An arginine that directly follows a proline marks this site on the thyroglobulin type-1 domain of human insulin-like growth factor-binding protein 5, where basic side chains accompany a patch of leucines and methionines. The binder is a 123-residue nanobody. All complexes described here are modelled, and the binding outcomes are predicted from them rather than measured.

Target sequence: QGPCRRHMEASLQELKASPRMVPRAVYLPNCDRKGFYKRKQCKPSRGRKRGICWCVDKYGMKLPGMEYVDGDFQC

Starting binder: EVQLVESGGGLVQPGGSLRLSCAASGFTFSLDDEIGWVRRAPGKGEELVAYLLPGYDFTWYADSVKGRFTISADISKNTAYLQMNSLRVEDTAVYYCARGDDGILDIDGFDYWGQGTLVTVSS

Predicted complex (target, then binder):
């Protein structure tokens, strides 16, 4: 099972375990069909429409030199 | 051109049932998509009603509809559904189907939206 899928399942378990937890309160990694990380990852941000996004390799490691922009960029 | 087209809305009495459909065209629903239903009642803002992650068999429902509504998808028909049972007057709203792929489980995370289908629950 790929590393992103393991991360996603843990996040979904957290969401299910807390009936008062709303979806926006949880970072869900963006996984491909094989269970590896997609290049663009986003998490909720206070006051941001699309949140904060960054670029990663397929193992979820943040790529060096990349700038974070508010939801509107391509890796 | 990407489209989501909702159908199945209409007038129904309290306690009744409706099933909404959401047909996608211009793209194919996939197991790693995020699918949601959002409603807008008269004079109110948008409320996320249900969320589905098909690749994880994961569903989430707002407390206002939990136990009465069921979200599902048939990937082979490129269609998502919302089964609405035990309908109440306060469920009256325009219902929108939406799709996302960025991992943000909220209205702000959807990039494709339908035009909506009206559900009216009234005696």
């Amino acid at each position: 099972q790929g590393p992103c899928r393991r991360h996603m399942e843990a996040s979904l378990q957290e969401l299910k375990a807390s009936p008062r937890m709303v979806p926006r309160a949880v970072y869900l990694p963006n996984c491909d069909r094989k269970g590896f990380y997609k290049r663009k990852q986003c998490k909720p941000s206070r006051g941001r429409k699309r949140g904060i996004c960054w670029c990663v390799d397929k193992y979820g490691m943040k790529l060096p030199g990349m700038e974070y922009v508010d939801g509107d960029f391509q890796c | 051109e990407v489209q989501l087209v909702e159908s199945g809305g209409g007038l129904v009495q309290p306690g009744g049932s409706l099933r909404l459909s959401c047909a996608a065209s211009g793209f194919t629903f996939s197991l790693d998509d995020e699918i949601g239903w959002v409603r807008r009642a008269p004079g109110k803002g948008e409320e996320l009603v249900a969320y589905l992650l098909p690749g994880y068999d994961f569903t989430w429902y707002a407390d206002s509809v939990k136990g009465r509504f069921t979200i599902s998808a048939d990937i082979s028909k490129n269609t998502a559904y919302l089964q609405m049972n035990s309908l109440r007057v306060e469920d009256t709203a325009v219902y929108y189907c939406a799709r996302g792929d960025d991992g943000i489980l909220d209205i702000d995370g959807f990039d494709y939206w339908g035009q909506g289908t009206l559900v009216t629950v009234s005696s």

Numbering is sequential along each chain and follows no antibody scheme. Mutations are always in the binder, and the contact partners named for a binder residue always belong to the target.

## Design 1: D32E

D32E lengthens a CDR1 aspartate that forms a salt bridge with target K38. Set against the starting binder, the variant is indistinguishable in predicted binding and is not kept. The glutamate pairs with both R33 and K38, but binder D102 loses its salt bridge to R50, which may offset the gain.

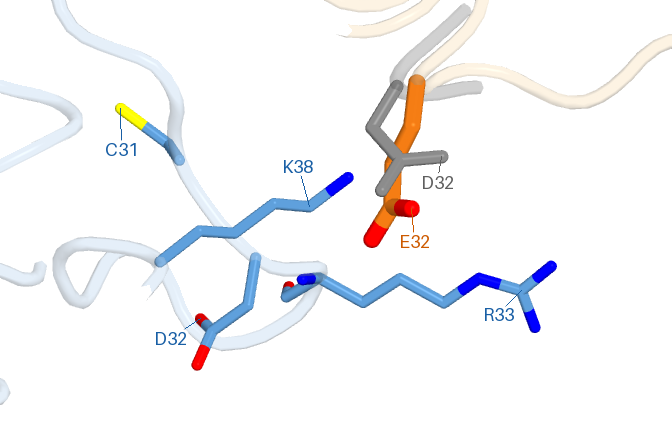
D32E beside target C31, D32, R33 and K38, with the old side chain gray, the new one orange and target residues blue. Each close-up shows one of several predicted models, with close polar atoms joined by dashes; the description keeps to bonds found in a majority of the models.

## Design 2: G103P, L105F, I107V

In CDR3, G103 grazes target L28 and N30, L105 rests against P23 and L28, and I107 has no stable partner. Together, the mutations yield a binder predicted to be tighter, which becomes the best design so far.

Binder P103 meets M8 and L28, while F105 contacts L15, V22, P23 and V26 and forms a backbone-to-backbone hydrogen bond with R24. Wider nonpolar coverage and the new bond plausibly help, although no mutation is isolated.

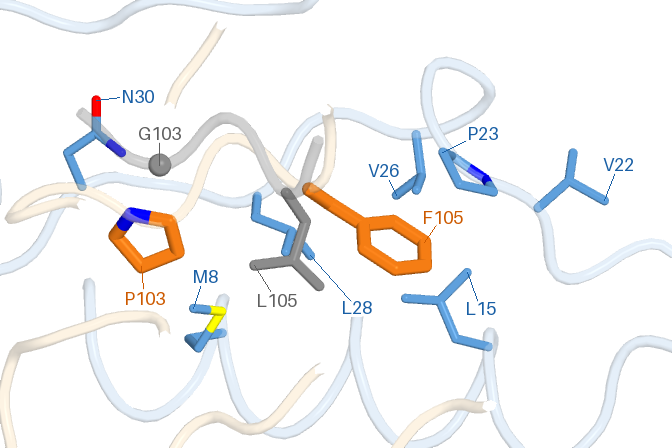
L105F and G103P with target M8, L15, V22, P23, V26 and L28.

## Design 3: L53I, D102Q

Binder L53, in CDR2, lies against target L12, and D102 now contacts N30 and pairs with K38. When both mutations are introduced, predicted binding is weakened, and they are dropped. Binder I53 only skims M8, L12 and L28, while Q102 trades the salt bridge for a hydrogen bond to N30 and contact with C42. Either the branched isoleucine's poorer fit or the lost charge could be responsible.

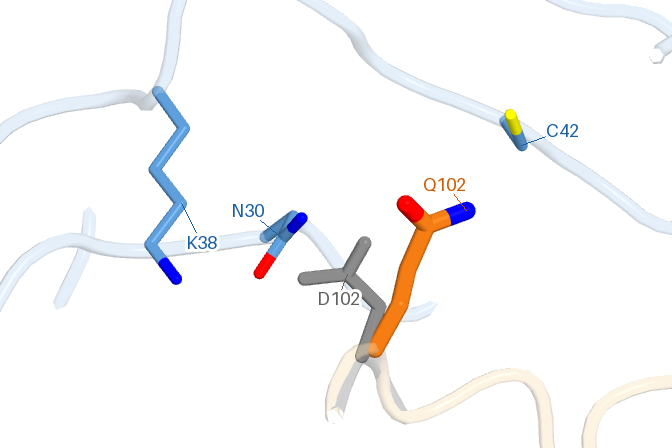
D102Q with target N30, K38 and C42.

## Design 4: D32E, T59W, D108E

Binder D32 pairs with target R33, T59 brushes M21, and D108 pairs with R24 while touching K49. The mutations make the modelled binding slightly worse and are not retained. Binder E32 keeps its salt bridge, and W59 gains little from its bulk. The small cost may arise because E108 loses R24 and binder P103 loses M8 and L28.

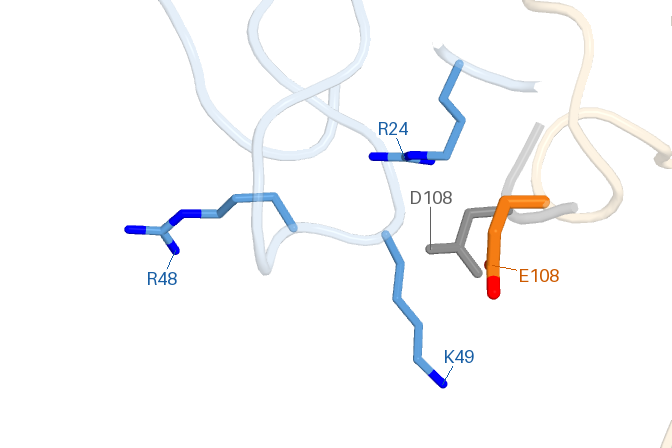
D108E with target R24, R48 and K49.

## Design 5: S30D, P103G, F105L

Binder S30 scarcely reaches target R33, while P103 and F105 cover the nonpolar patch. The prediction for this combination is worse binding, so design 2 stands. Binder D30 takes over the R33 salt bridge, but the two reversions give up much of the nonpolar contact and the backbone bond to R24, probably the greater effect.

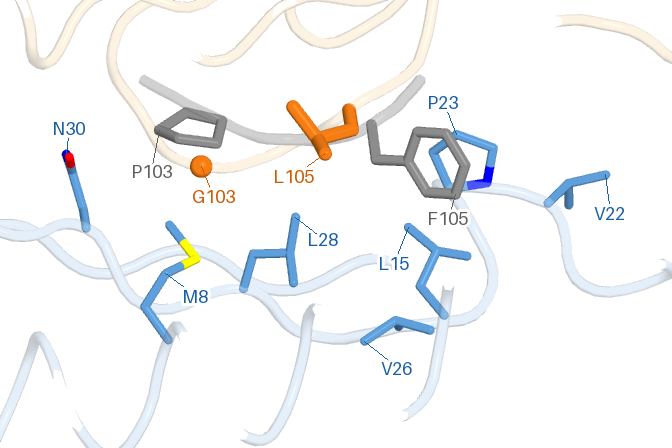
F105L and P103G with target M8, L15, V22, P23, V26 and L28.

## Design 6: D102F, P103G, F105R

These mutations replace D102, which contacts target N30 and K38, and the same two residues on the nonpolar patch. The computed outcome is essentially no change, and none is kept.

The binder shifts its pose. Its F102 takes over M8 and L28, and although R105 sits near the like charge of target R24, binder E34 pairs with that arginine. These gains may balance the losses.

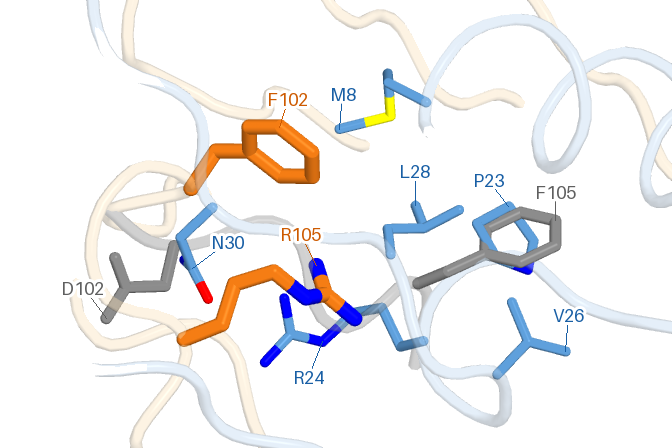
F105R and D102F with target M8, P23, R24, L28 and N30, the old binder overlaid on the new pose.

## Design 7: D57S

D57S removes a CDR2 charge that lies just within reach of target K16. Compared with the best design so far, the variant has similar predicted binding and is set aside. Serine makes equally faint contact, suggesting that the aspartate contributes little.

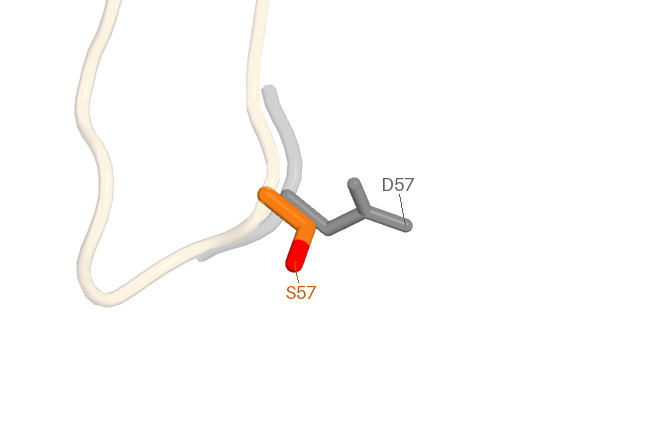
D57S, with no target residue near enough to be drawn.

## Design 8: D57W, D102Q

Binder D57 grazes target K16, and D102 contacts N30 and K38. Applied to design 2, the pair yields tighter predicted binding and is carried forward.

Binder Q102 hydrogen-bonds to N30 and touches C42, while binder D32 picks up K38 and I104 reaches R50. Binder W57 has no persistent partner, so contacts do not explain its role. Because Q102 makes the same contacts in design 3, the opposite outcomes probably depend on the accompanying mutations.

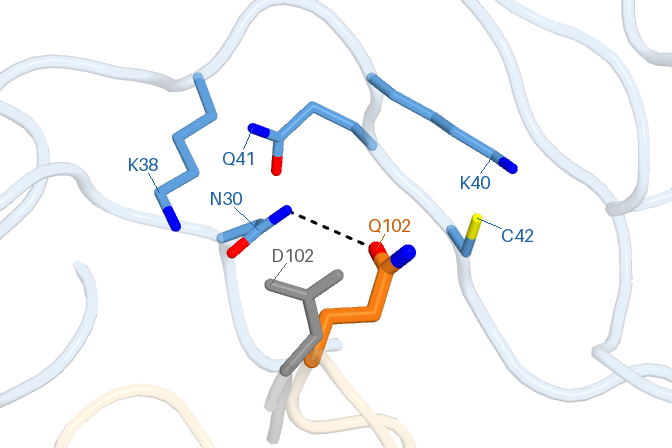
D102Q with target N30, K38, K40, Q41 and C42.

## Design 9: D32Q

D32Q neutralizes the binder aspartate paired with target K38. When it is introduced, predicted binding is left essentially unchanged, and design 8 remains in place. The glutamine only brushes K38 and its neighbours. The salt bridge seems dispensable here, as is common for charge pairs that compete with water.

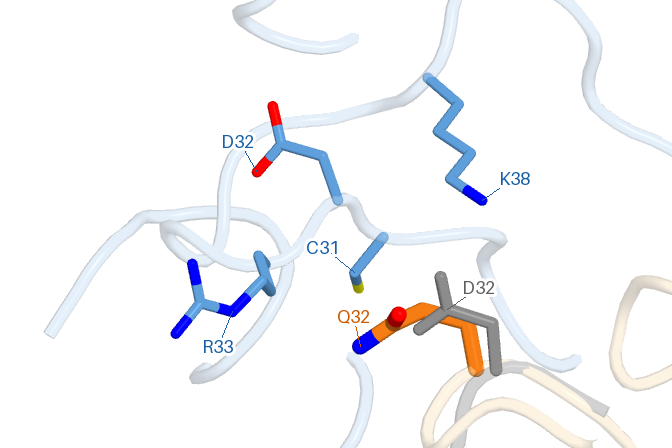
D32Q with target C31, D32, R33 and K38.

## Design 10: Y56V

Binder Y56, in CDR2, lies along the target helix at R5, M8 and L12. Y56V is predicted to make the nanobody bind worse and is rejected. Valine retains R5 and L12 but loses M8, suggesting that a large side chain is needed to span these helical turns.

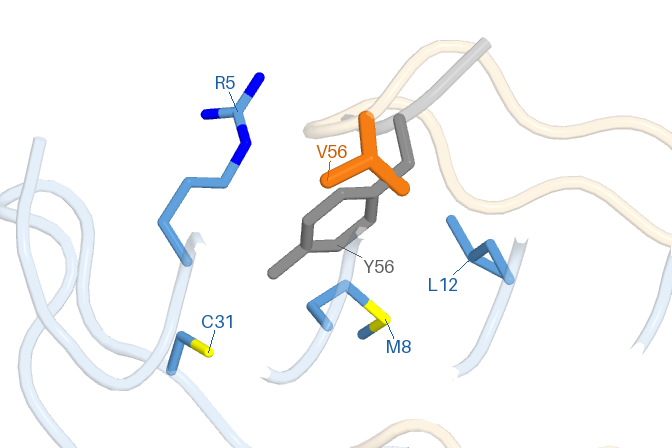
Y56V with target R5, M8, L12 and C31.

## Design 11: Q102M, P103G, F105L

Binder Q102 engages target N30 and C42, P103 covers M8 and L28, and F105 meets L15, V22, P23 and the R24 backbone. The prediction is far worse binding, and the mutations are discarded.

Binder M102 keeps only C42, L105 lacks the R24 bond, and D108 loses a backbone bond to R50. A new backbone bond from G103 to target L28 apparently cannot compensate. The drop exceeds that of design 5, possibly because methionine's side chain cannot replace the hydrogen bond to N30.

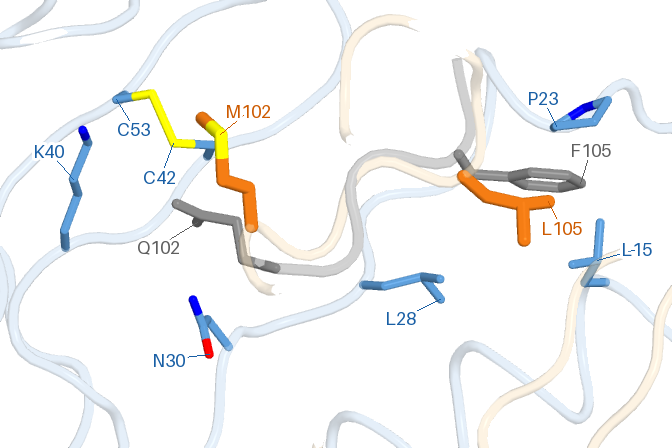
F105L and Q102M with target L15, P23, L28, N30 and C42.

## Design 12: P103S, D111Y

Two CDR3 residues change: P103, which sits on target M8 and L28, and D111, which hardly reaches R50. The outcome is a decline in predicted binding, and neither mutation is kept. Binder S103 hydrogen-bonds to N30, as Y111 does to R50. However, position 103 loses M8, and binder Q102 and I104 lose packing contacts, suggesting a less well seated loop.

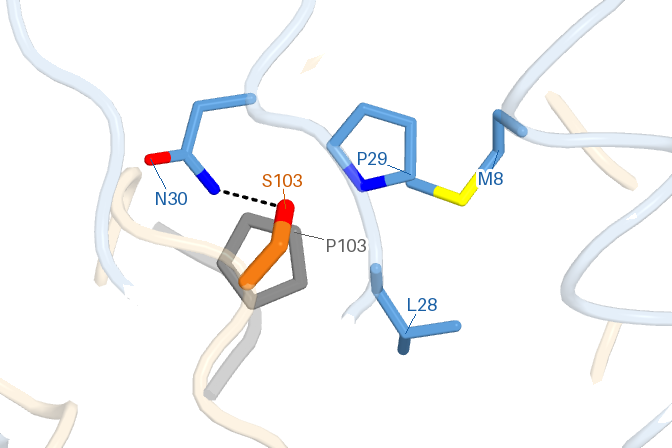
P103S with target M8, L28, P29 and N30.

## Design 13: F58Y

F58Y adds a hydroxyl to a CDR2 ring resting on target L12, L15 and K16. Set against the best design so far, its computed binding is indistinguishable, and phenylalanine stays. Tyrosine loses L15 but holds L12 and K16, so either ring appears to suit this helical face.

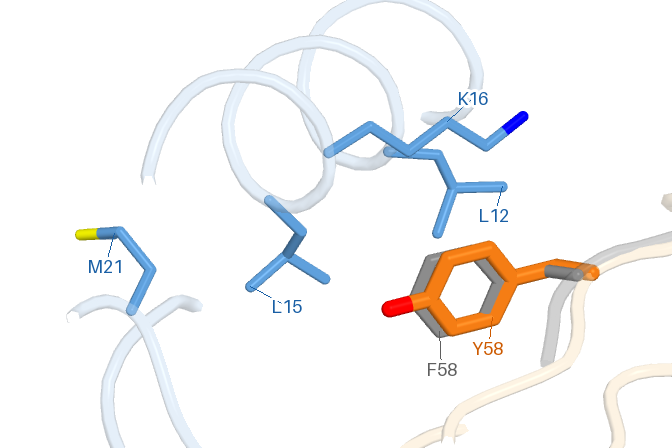
F58Y with target L12, L15, K16 and M21.

## Design 14: P103L

P103L replaces the proline lying against target M8 and L28. It yields a binder predicted to be equivalent and is not adopted. Leucine contacts N30 instead, while binder I104 gains K43 and F105 gains V26. Proline is therefore replaceable, perhaps because the loop finds compensating contacts.

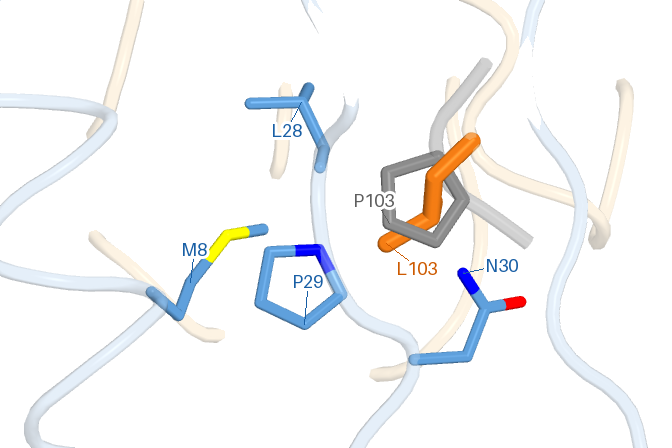
P103L with target M8, L28, P29 and N30.

## Design 15: F105G

F105G removes the ring that contacts target L15, V22 and P23, at a residue whose backbone bonds to R24. When it is introduced, predicted binding is improved, giving a new best design so far.

Glycine preserves the backbone bond, while binder Y51 now meets P23 and L28, and W60 meets V22. Removing the side chain probably lets these CDR2 aromatics settle onto the patch. The bond may also help explain why phenylalanine designs outperform leucine designs, which lack it.

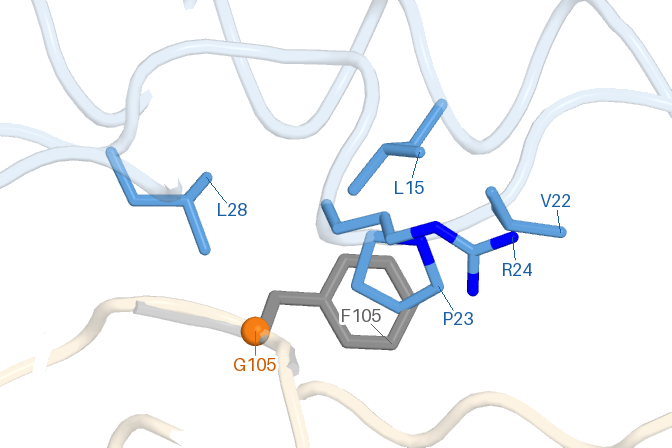
F105G with target L15, V22, P23, R24 and L28.

## Design 16: Y56W

Y56W enlarges the ring spanning target R5, M8 and L12. The nanobody is expected to bind no differently, so tyrosine is retained. Tryptophan preserves these contacts and adds C31. Taken with Y56V, this suggests that extra bulk offers little once the helix is covered.

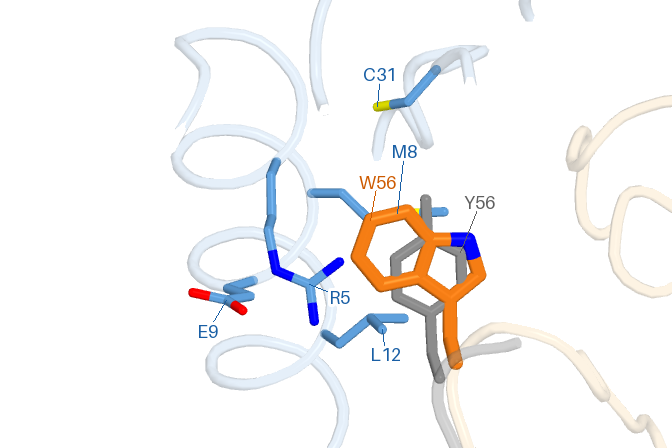
Y56W with target R5, M8, E9, L12 and C31.

## Design 17: D32Q, Q102D, F110W

Binder D32 pairs with target R33 and K38, Q102 engages N30 and C42, and F110 makes no lasting contact. The outcome of changing all three is a large decline in predicted binding, and the design is rejected.

The pose shifts, with binder W110 against R24 and D102 bonded to N30 and K38. Binder Y51 and P103 both lose L28, and I104 loses C42. This disrupted packing may explain the decline. D32Q alone is neutral in design 9, but no single cause is isolated here.

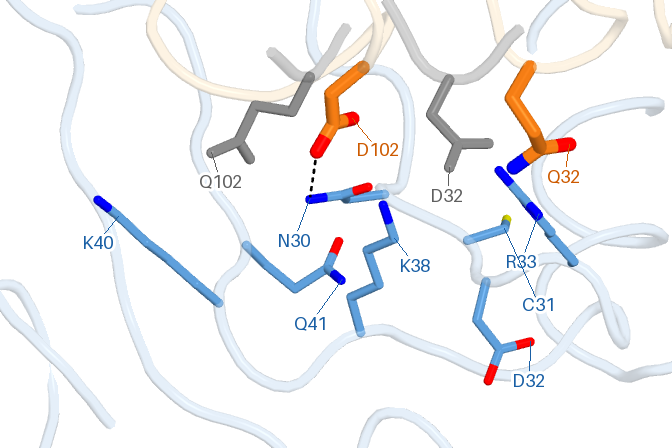
Q102D and D32Q with target N30, R33, K38 and their neighbours.

## The resulting binder

The best design overall is design 15, which carries D57W, D102Q, G103P, L105G and I107V relative to the start and is predicted to bind far better.

Final sequence: EVQLVESGGGLVQPGGSLRLSCAASGFTFSLDDEIGWVRRAPGKGEELVAYLLPGYWFTWYADSVKGRFTISADISKNTAYLQMNSLRVEDTAVYYCARGDQPIGDVDGFDYWGQGTLVTVSS

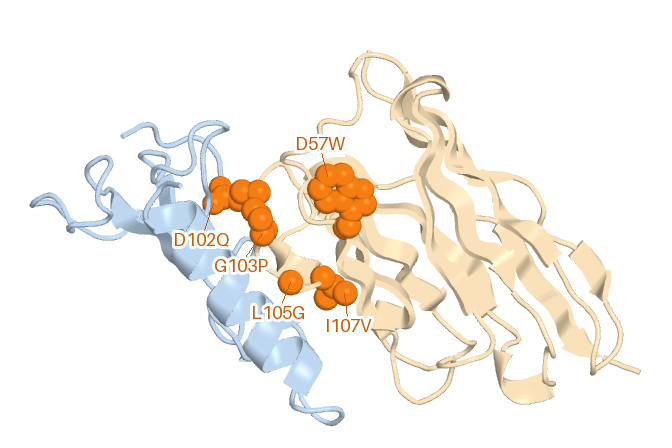
The final complex, with the target pale blue, the binder pale orange and side chains that differ from the start as orange spheres.

## What the target wants

The predictions favor CDR2 aromatics on the target's nonpolar surface. Binder Y56 and F58 cover the helix from R5 to K16, while Y51 and W60 cover V22, P23 and L28. Tryptophan at 56 or tyrosine at 58 serves about equally well.

In CDR3, they favor glycine at 105, bonded to the R24 backbone and leaving room for those rings. Position 103 accepts proline or leucine, and glutamine at 102 suits N30 and C42, although its benefit is never isolated. Binder I104 adds nonpolar contact with C42 and P44. Binder D32, D106, D108 and D111 meet the target's basic residues, but the charge at 32 appears optional.

The predictions argue against shrinking position 56 to valine, restoring glycine at 103 together with leucine at 105, and gaining salt bridges or hydrogen bonds at the expense of nonpolar packing.